# Swapping antibody side chains against a helix-turn-helix protein

The surface this antibody covers is built around a bend: one helix ends, a short loop turns the corner, and another helix begins. The first helix offers an exposed phenylalanine and several positive charges, the loop offers open backbone, and the second helix offers a glutamate. The target is a DNA-binding helix-turn-helix protein from the Terrabacteria group, possibly one domain of a longer chain.

Target sequence: MNKEEWYMKLGNSLFQARRKSGLSQEAVAEKLGVSRQTVSKWETDETVPDICQSKKMAVFYNMTLDDLIDFDLEQNKIQEIIEKRMNLWKKN

Starting antibody Fv: VH: EVQLVQSGAEVKKPGASVKVSCEASGYTFTDYEINWVRQATGQGPEWMGWMNPEYDLAGYAQKFQGRVTLTGDTSISTAYMELSSLRSEDTAVYYCARGPSTESRSNDTGLTLWGRGTLVTVSS VL: DIVMTQSPSILSASVGDRVTITCRASQTVSSLLAWYQQKPAEAPKLLIYKASNLESGVPSRFSGSGSGTEFTLTISSLQPDDFGIYYCQQYFFSPYNFGQGTKVEIK

The predicted pose of the binder on its target:
């Protein structure tokens, strides 16, 4: 897996985890002491949060750091399983 | 015309469950989140939760956690709200409402499009 | 939970009056606040989002202002079509609570 693929998944993982937590970008920014634009840049893969910021977000979202980083990957695996089952259903 | 079409009124007994449908028409169902809001007679609206049909992701108000399930069926552009263990205080009009884009990072909008509501009456 | 408190609960006004409704949050919601109008037997209708942005198709006599914990909805010249109940809603963090409502009555 190249770095570009990993970074694209990180931003989506941060976005989806935040949405699940019910916090706005503004709310996360306030909790971390950063600007909303900083959070937005993380979620679009323009910049990457440091390890401390990432750990704080994981705590805020009530999940492990691994779950936070891989959140989009886990959602993609679930979607792939659903699509395979739906395609199998359609062929029958 | 862009609209949300909800299923008809329901009468239920305490302890039962109800499942309200909300069909999106005139726009792409997976482009927007669906929120669910209820309103008892003479009361203000009460936000229940949201569902993102693109990522199959849902969030709930803590008050309803464990009793409410929000789902969608993309093949028929329809969102569902299921409320279990009904009580008389669950008697209300239940609305589905279109929220922000499913891809939106910022929460820049409110609930832009509402269904007409579904009356759910819970009585013994 | 963030509690949204509106004032006044009931507002009686004449056509042509300038009307101001206040919404107070129990903690900061930044600018993530919407205003809705609800007429009898209808669903709420979005008027203002992000505290001050007018939703498409809403008359320009409606305006919103504020940030943090204090917000106002203003109707610059009240029209007969404007009576009803007005609600604010915060979407800063879940649950995205509404205010209890302000009923605007025509004298």
């Amino acid at each position: 897996m190249n770095k570009e693929e990993w970074y694209m998944k990180l931003g989506n993982s941060l976005f989806q985890a935040r949405r699940k937590s019910g916090l706005s970008q503004e709310a996360v920014a306030e909790k971390l002491g950063v600007s909303r634009q900083t959070v937005s840049k993380w979620e679009t893969d323009e910049t990457v949060p440091d390890i401390c910021q990432s750990k704080k977000m994981a705590v805020f979202y009530n999940m492990t750091l691994d779950d936070l980083i891989d959140f989009d990957l886990e959602q993609n695996k679930i979607q792939e399983i659903i699509e395979k089952r739906m395609n199998l259903w359609k062929k029958n | 015309e862009v609209q949300l079409v909800q299923s008809g009124a329901e009468v239920k007994k305490p302890g039962a469950s109800v499942k309200v449908s909300c069909e999106a028409s005139g726009y792409t169902f997976t482009d927007y989140e669906i929120n669910w809001v209820r309103q008892a007679t003479g009361q203000g609206p009460e936000w229940m939760g949201w569902m993102n049909p693109e990522y199959d992701l849902a969030g709930y108000a803590q008050k309803f956690q464990g009793r409410v399930t929000l789902t969608g069926d993309t093949s028929i552009s329809t969102a569902y709200m299921e409320l279990s263990s009904l009580r008389s205080e669950d008697t209300a009009v239940y609305y589905c409402a279109r929220g922000p884009s499913t891809e939106s990072r910022s929460n820049d909008t409110g609930l832009t499009l509402w269904g007409r509501g579904t009356l759910v009456t819970v009585s013994s | 939970d963030i509690v949204m408190t509106q004032s006044p609960s009931i507002l009686s006004a004449s056509v042509g009056d300038r009307v101001t409704i206040t919404c107070r949050a129990s903690q900061t919601v930044s600018s993530l606040l919407a205003w809705y109008q609800q007429k009898p037997a209808e669903a709420p209708k979005l008027l203002i989002y992000k505290a001050s942005n007018l939703e498409s198709g809403v008359p320009s006599r409606f305006s919103g202002s504020g940030s943090g914990t204090e917000f106002t909805l203003t109707i610059s010249s009240l029209q007969p079509d404007d009576f009803g109940i007005y609600y604010c809603q915060q979407y800063f963090f879940s649950p995205y609570n509404f205010g209890q409502g302000t009923k605007v009555e025509i004298k």

Numbering runs sequentially along each chain, with no antibody scheme. Antibody residues carry VH or VL, and unprefixed residues belong to the target. At the start, VH mainly covers the helix bearing F15 and R19, while VL covers the G22–S24 loop and E26.

All structures and outcomes here come from computation, not experiment. Each trial is compared with the parent sequence, meaning the best design so far.

## Trial 1: VL F93E

VL F93, in CDR-L3, rests against L23 in the target's loop. Swapping it for glutamate is predicted to be helpful, and VL E93 joins the parent sequence.

The glutamate still lies against L23, so the contacts do not explain the gain. One possibility is that this spot is exposed enough to suit a charged group better than a greasy ring.

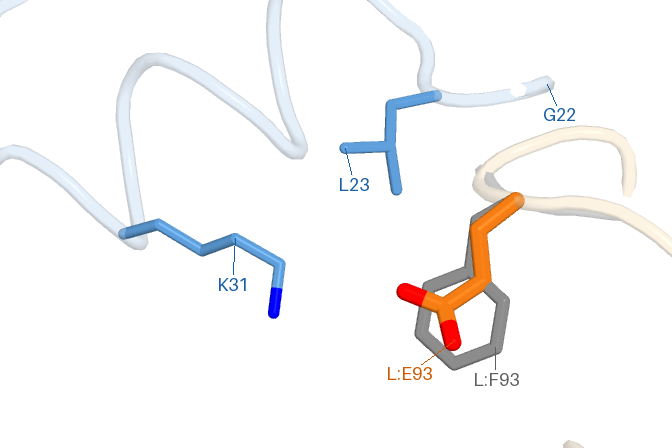
VL F93E beside G22, L23 and K31, with the old side chain in gray, the new one in orange and target residues in blue. In every panel, a dashed line is a polar contact in that particular model; the discussion ignores those that don't recur across predictions.

## Trial 2: VH E33Q and VH E103D

VH E33 in CDR-H1 forms a salt bridge with R19, while VH E103 in CDR-H3 has no steady contact. With both swapped, predicted affinity falls steeply, and the pair is dropped.

VH Q33 can only hydrogen-bond to R19, which also trades its bond with VL Y96 for one with VH N107. VH D103 stays clear of the target. Losing the charge that balances R19 is the likely cause, although neither swap is tested alone.

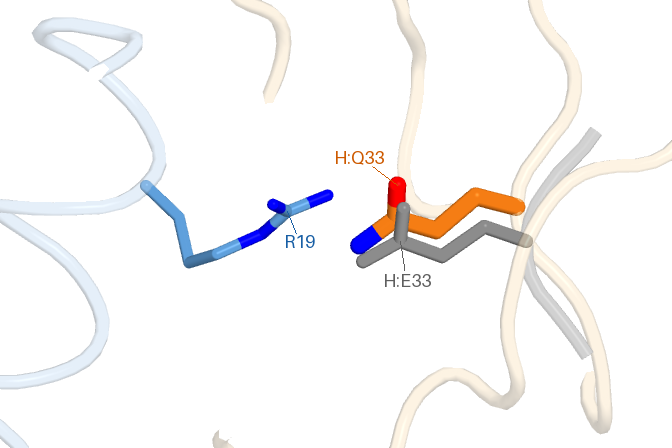
VH E33Q beside R19.

## Trial 3: VL F92W

VL F92 hydrogen-bonds to S24 through its backbone and lays its ring on E26 and A27. Tryptophan here scores below the parent sequence and is not kept.

The backbone bonds survive and the larger ring reaches E30, but VL S30 loses touch with E26. The extra bulk may disturb the neighboring fit.

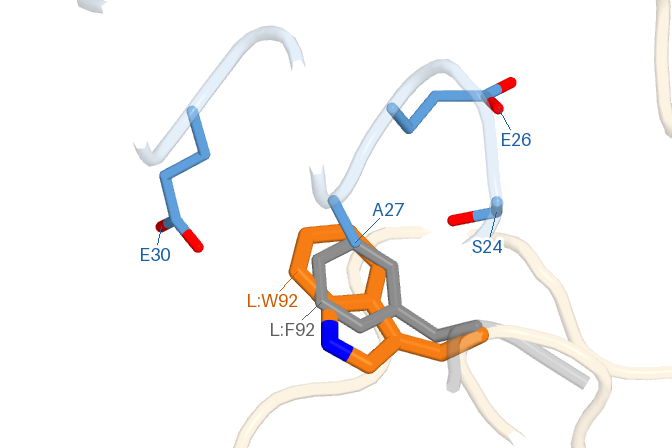
VL F92W with S24, E26, A27 and E30.

## Trial 4: VL L32I and VL F92S

VL L32, in CDR-L1, and VL F92 both lean on E26, and the latter also meets S24 and A27. Changing them together is expected to hurt, so both revert.

VL I32 still touches E26. VL S92 gives up the ring's packing and adds a side-chain hydrogen bond to S24. Elsewhere, VL E93 gains a salt bridge with K31 and VH Y55 leaves Q16. These mixed changes cannot pin the loss on either swap.

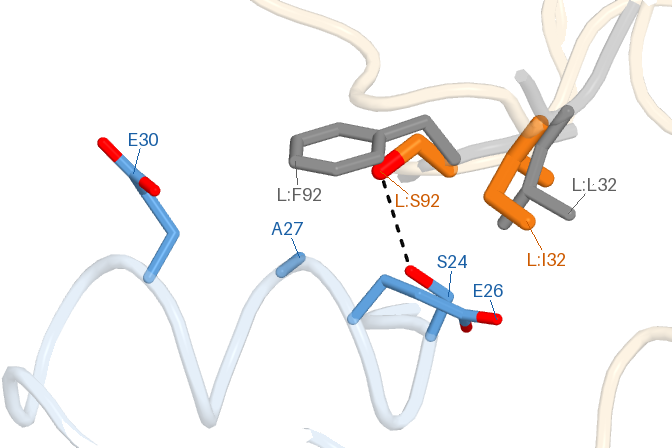
VL F92S and VL L32I with S24, E26, A27 and E30.

## Trial 5: VH W50Y and VH D56Y

In CDR-H2, VH W50 lies against R19, and VH D56 has no lasting contact. With tyrosine at both, the design is more likely to bind, by the model, and both swaps enter the parent sequence.

VH Y50 keeps a ring on R19 and adds hydrogen bonds to the backbone of R19 and K20. VH Y56 reaches I82 on the target's C-terminal helix, where the VH Y55 backbone now bonds to Q75 and framework VH S75 to K90. A better fit around R19 or the wider footprint could account for the gain.

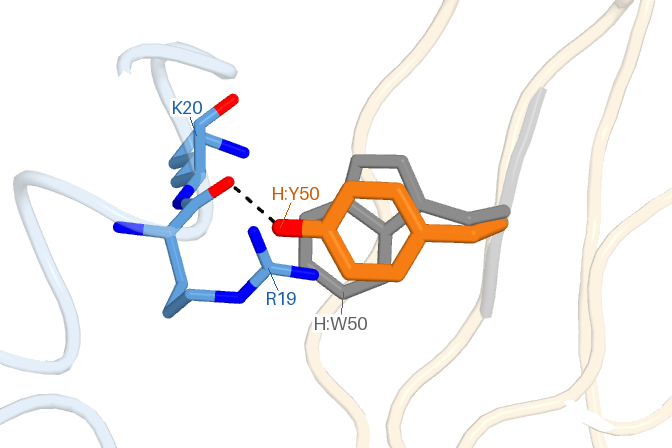
VH W50Y beside R19 and K20.

## Trial 6: VL Y91T

VL Y91 only grazes S24. Threonine is predicted to be harmless but no improvement, so tyrosine stays.

The smaller residue is just as marginal, which suggests this ring contributes little directly. VH Y50 loses its bond to the K20 backbone without apparent cost.

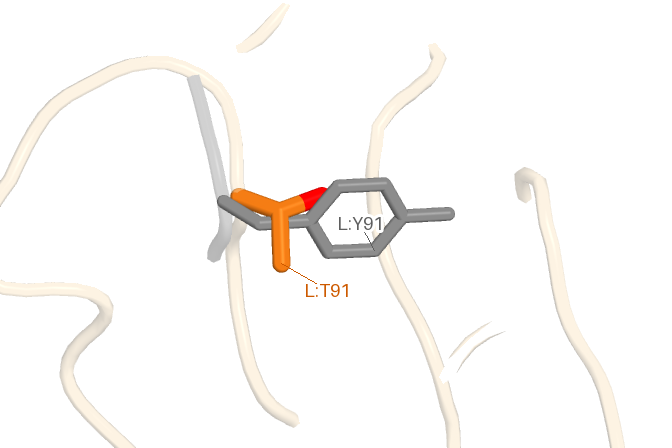
VL Y91T, with no target residue near enough to draw.

## Trial 7: VH S106R

VH S106, in CDR-H3, brushes Q25 and R36. With arginine, predicted affinity holds level, and the swap is set aside.

VH R106 forms a salt bridge with E26 but also presses against the like-charged R36, while VH R105 loses its hydrogen bond to N12. Gains and losses plausibly cancel.

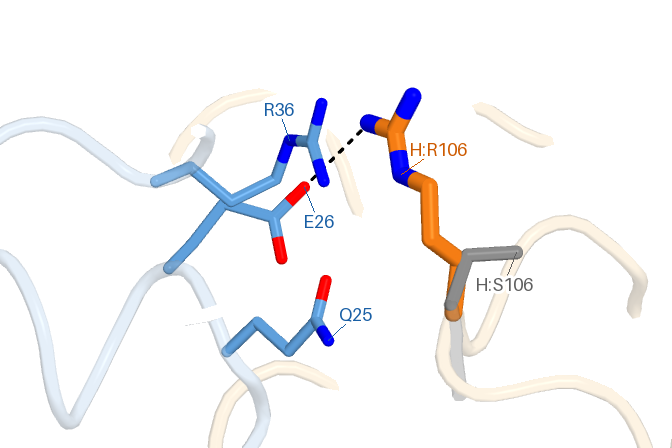
VH S106R among Q25, E26 and R36.

## Trial 8: VH T102M

VH T102 sits at the edge of F15, hardly touching it. Methionine scores about the same, leaving the parent sequence unchanged.

The longer side chain does settle on F15, and VH N107 picks up a hydrogen bond to R18. Restraining a flexible methionine may cost as much as the contact returns.

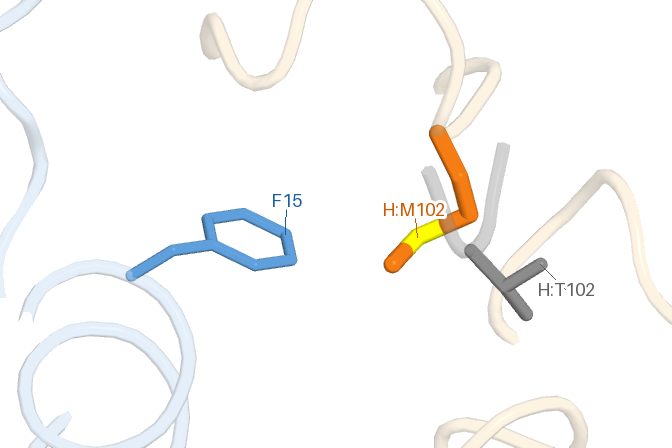
VH T102M beside F15.

## Trial 9: VH Y56F

VH Y56 rests on I82. Removing its hydroxyl is expected neither to help nor to hurt, and tyrosine remains.

VH F56 only skims Q79, and the bonds from VH Y55 to Q75 and VH S75 to K90 disappear. Contacts with the C-terminal helix therefore seem to count for little.

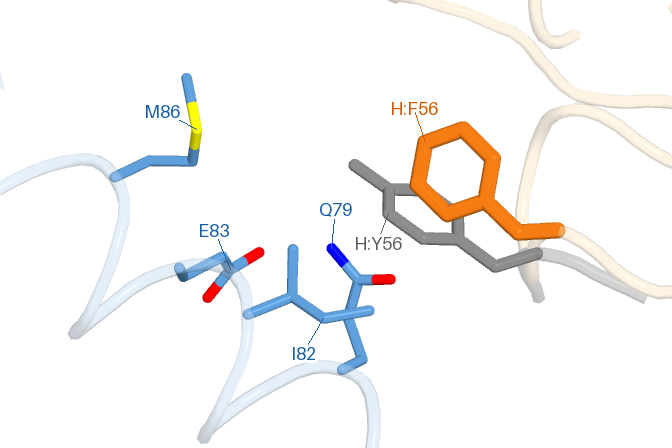
VH Y56F with Q79, I82, E83 and M86.

## Trial 10: VL S94D

VL S94 sits against G22, joined to it by a backbone-to-backbone hydrogen bond. Aspartate is predicted to be harmful and is discarded.

Both contacts persist, so they offer no explanation. A carboxylate this close to the loop may have to shed water without finding a positive partner.

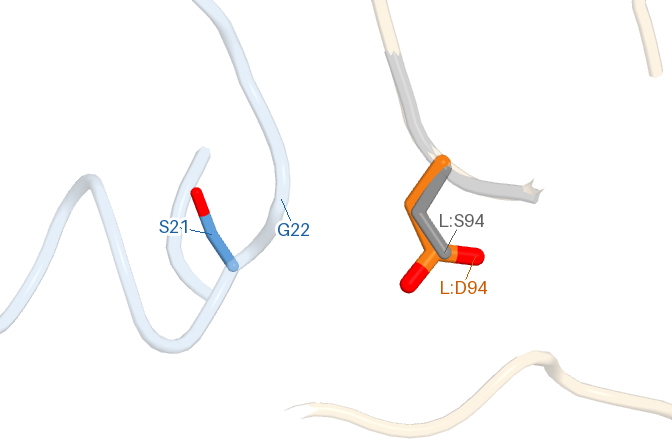
VL S94D next to S21 and G22.

## Trial 11: VL F92W

VL F92, still on S24, E26 and A27, is again swapped for tryptophan, now with the CDR-H2 tyrosines in place. Predicted affinity falls, and phenylalanine stays.

As before, the ring extends to E30 while VL S30 comes off E26. The repeat suggests a local problem with size.

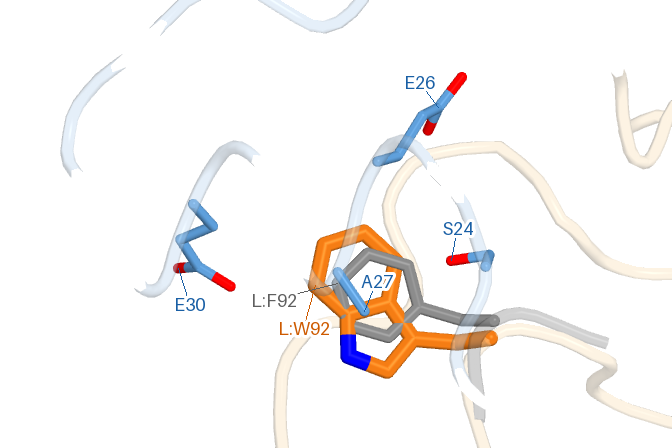
VL F92W against S24, E26, A27 and E30.

## Trial 12: VH N52L

VH N52, in CDR-H2, makes no steady contact with the target. The leucine version scores above the parent sequence and replaces it.

VH L52 nestles against F15 and R19. A nonpolar side chain suits both the aromatic ring and arginine's hydrocarbon stem, which probably explains the gain. It comes even though VH Y50 lets go of the K20 backbone and VL E93 leaves L23.

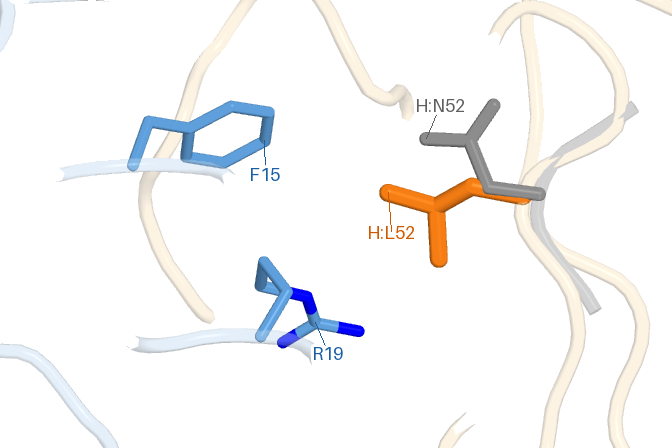
VH N52L with F15 and R19.

## Trial 13: VL F92N

Here the VL F92 ring, lying over E26 and A27, gives way to asparagine. The design is about as likely to bind, by the model, and the swap is not adopted.

VL N92 keeps the backbone bonds to S24 and replaces ring packing with a side-chain bond to that serine. VL E93 returns to L23. The ring is apparently optional, so its loss alone may not explain trial 4.

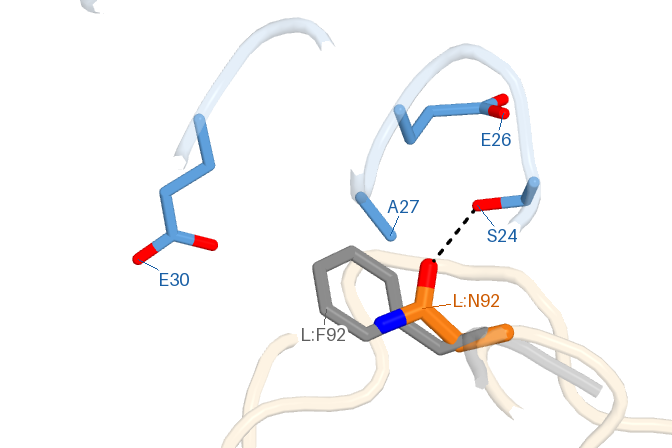
VL F92N with S24, E26, A27 and E30.

## Trial 14: VH Y56D and VH N107G

VH Y56 now lies along Q79, I82 and E83 with a backbone bond to Q75, and VH N107 touches S24. Swapping both leaves predicted affinity essentially unchanged, and neither is kept.

VH D56 scarcely reaches Q75 and Q79, VH G107 contacts nothing steadily, and the framework loses M86 and K90. VH D108 also moves near the like-charged E26. Tolerating the return of aspartate hints that VH W50Y mattered more in trial 5, though no trial isolates it.

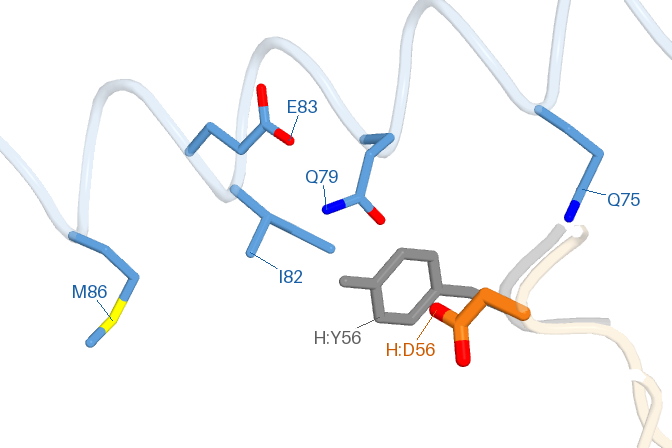
VH Y56D with Q75, Q79, I82, E83 and M86.

## Trial 15: VH Y50G

VH Y50 lies on R19 and hydrogen-bonds to its backbone. With glycine, the design is far less likely to bind, by the model, and tyrosine is retained.

The antibody adopts a different pose, in which VH G50 just grazes the target's I51. Deleting the side chain probably removes a wall that holds R19 in place.

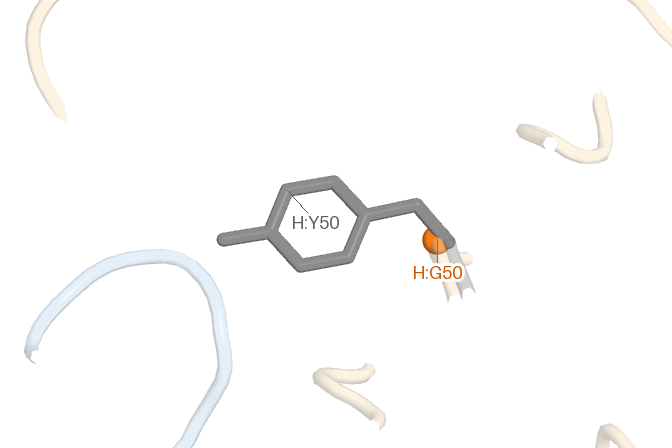
VH Y50G, with the old binder laid onto the new pose and no target residue near enough to draw.

## Trial 16: VH Y50F and VH S106N

VH Y50 meets R19 with both ring and hydroxyl, while VH S106 brushes Q25. This pair is predicted to be harmless, with no gain to carry forward.

VH F50 keeps the packing without the hydrogen bond, and VH N106 stays on the fringe of Q25 and R36. Set beside the glycine result, this suggests the ring matters more than the hydroxyl.

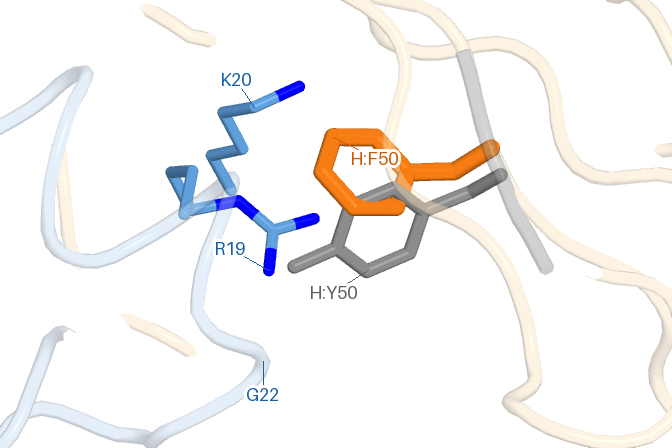
VH Y50F with R19, K20 and G22.

## Trial 17: VH Y55W

VH Y55 covers F15 and Q16, and its backbone bonds to Q75. Tryptophan scores level with the parent sequence, which stands.

VH W55 makes the same contacts, though VH Y56 loses its backbone bond to Q75. There seems to be room for a larger ring but little more to gain.

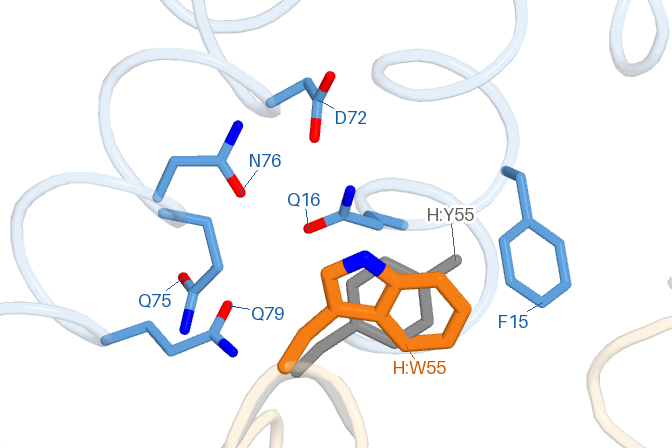
VH Y55W with F15, Q16, Q75 and Q79.

## Trial 18: VH E54K

VH E54 hydrogen-bonds to Q79 through its backbone. Reversing its charge is expected to make little difference, and glutamate stays.

VH K54 has only a glancing contact with Q79. The side chain probably faces solvent, where either charge is comfortable.

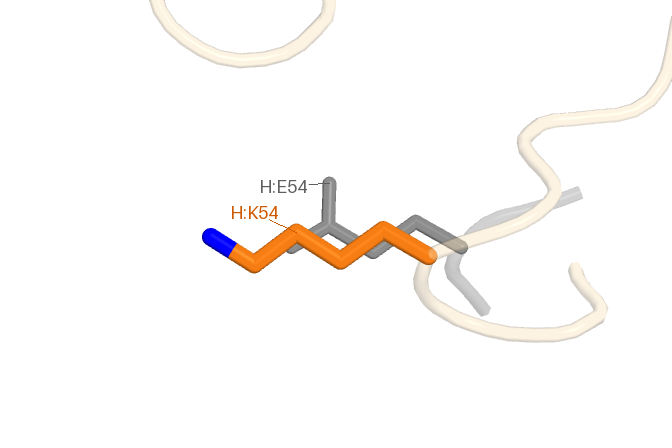
VH E54K, with no target residue near enough to draw.

## What this target wants

The best design carries VL F93E, VH W50Y, VH D56Y and VH N52L. It scores far above the starting antibody, and its predicted interface is confident.

Final sequence: VH: EVQLVQSGAEVKKPGASVKVSCEASGYTFTDYEINWVRQATGQGPEWMGYMLPEYYLAGYAQKFQGRVTLTGDTSISTAYMELSSLRSEDTAVYYCARGPSTESRSNDTGLTLWGRGTLVTVSS VL: DIVMTQSPSILSASVGDRVTITCRASQTVSSLLAWYQQKPAEAPKLLIYKASNLESGVPSRFSGSGSGTEFTLTISSLQPDDFGIYYCQQYFESPYNFGQGTKVEIK

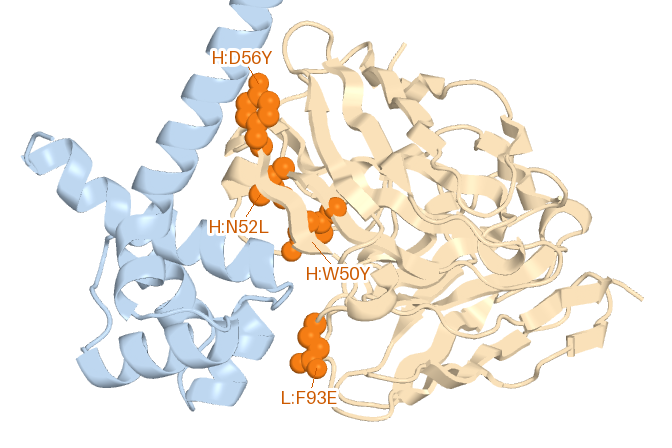
The whole final complex, with the target in pale blue, the binder in pale orange and side chains that differ from the start as orange spheres.

The predictions favor building around R19, with a negative charge at VH 33, an aromatic ring such as tyrosine or phenylalanine at VH 50, and a nonpolar leucine at VH 52 that also reaches F15. Either tyrosine or tryptophan at VH 55 covers F15 and Q16. VH R105 spans N12, F15, R18, Q25 and E43, although it is never swapped.

Along the G22–S24 loop, the modelled grip relies on backbone hydrogen bonds from VL 92 and VL 94. Phenylalanine or asparagine suits VL 92, glutamate is favored over phenylalanine at VL 93, and small, neutral serine suits VL 94. Added contacts at the rim, including the C-terminal helix, bring little predicted benefit.

The changes to avoid, by the model, are stripping the ring from VH 50, placing tryptophan at VL 92 or aspartate at VL 94, combining VL L32I with VL F92S and, most likely, neutralizing VH E33.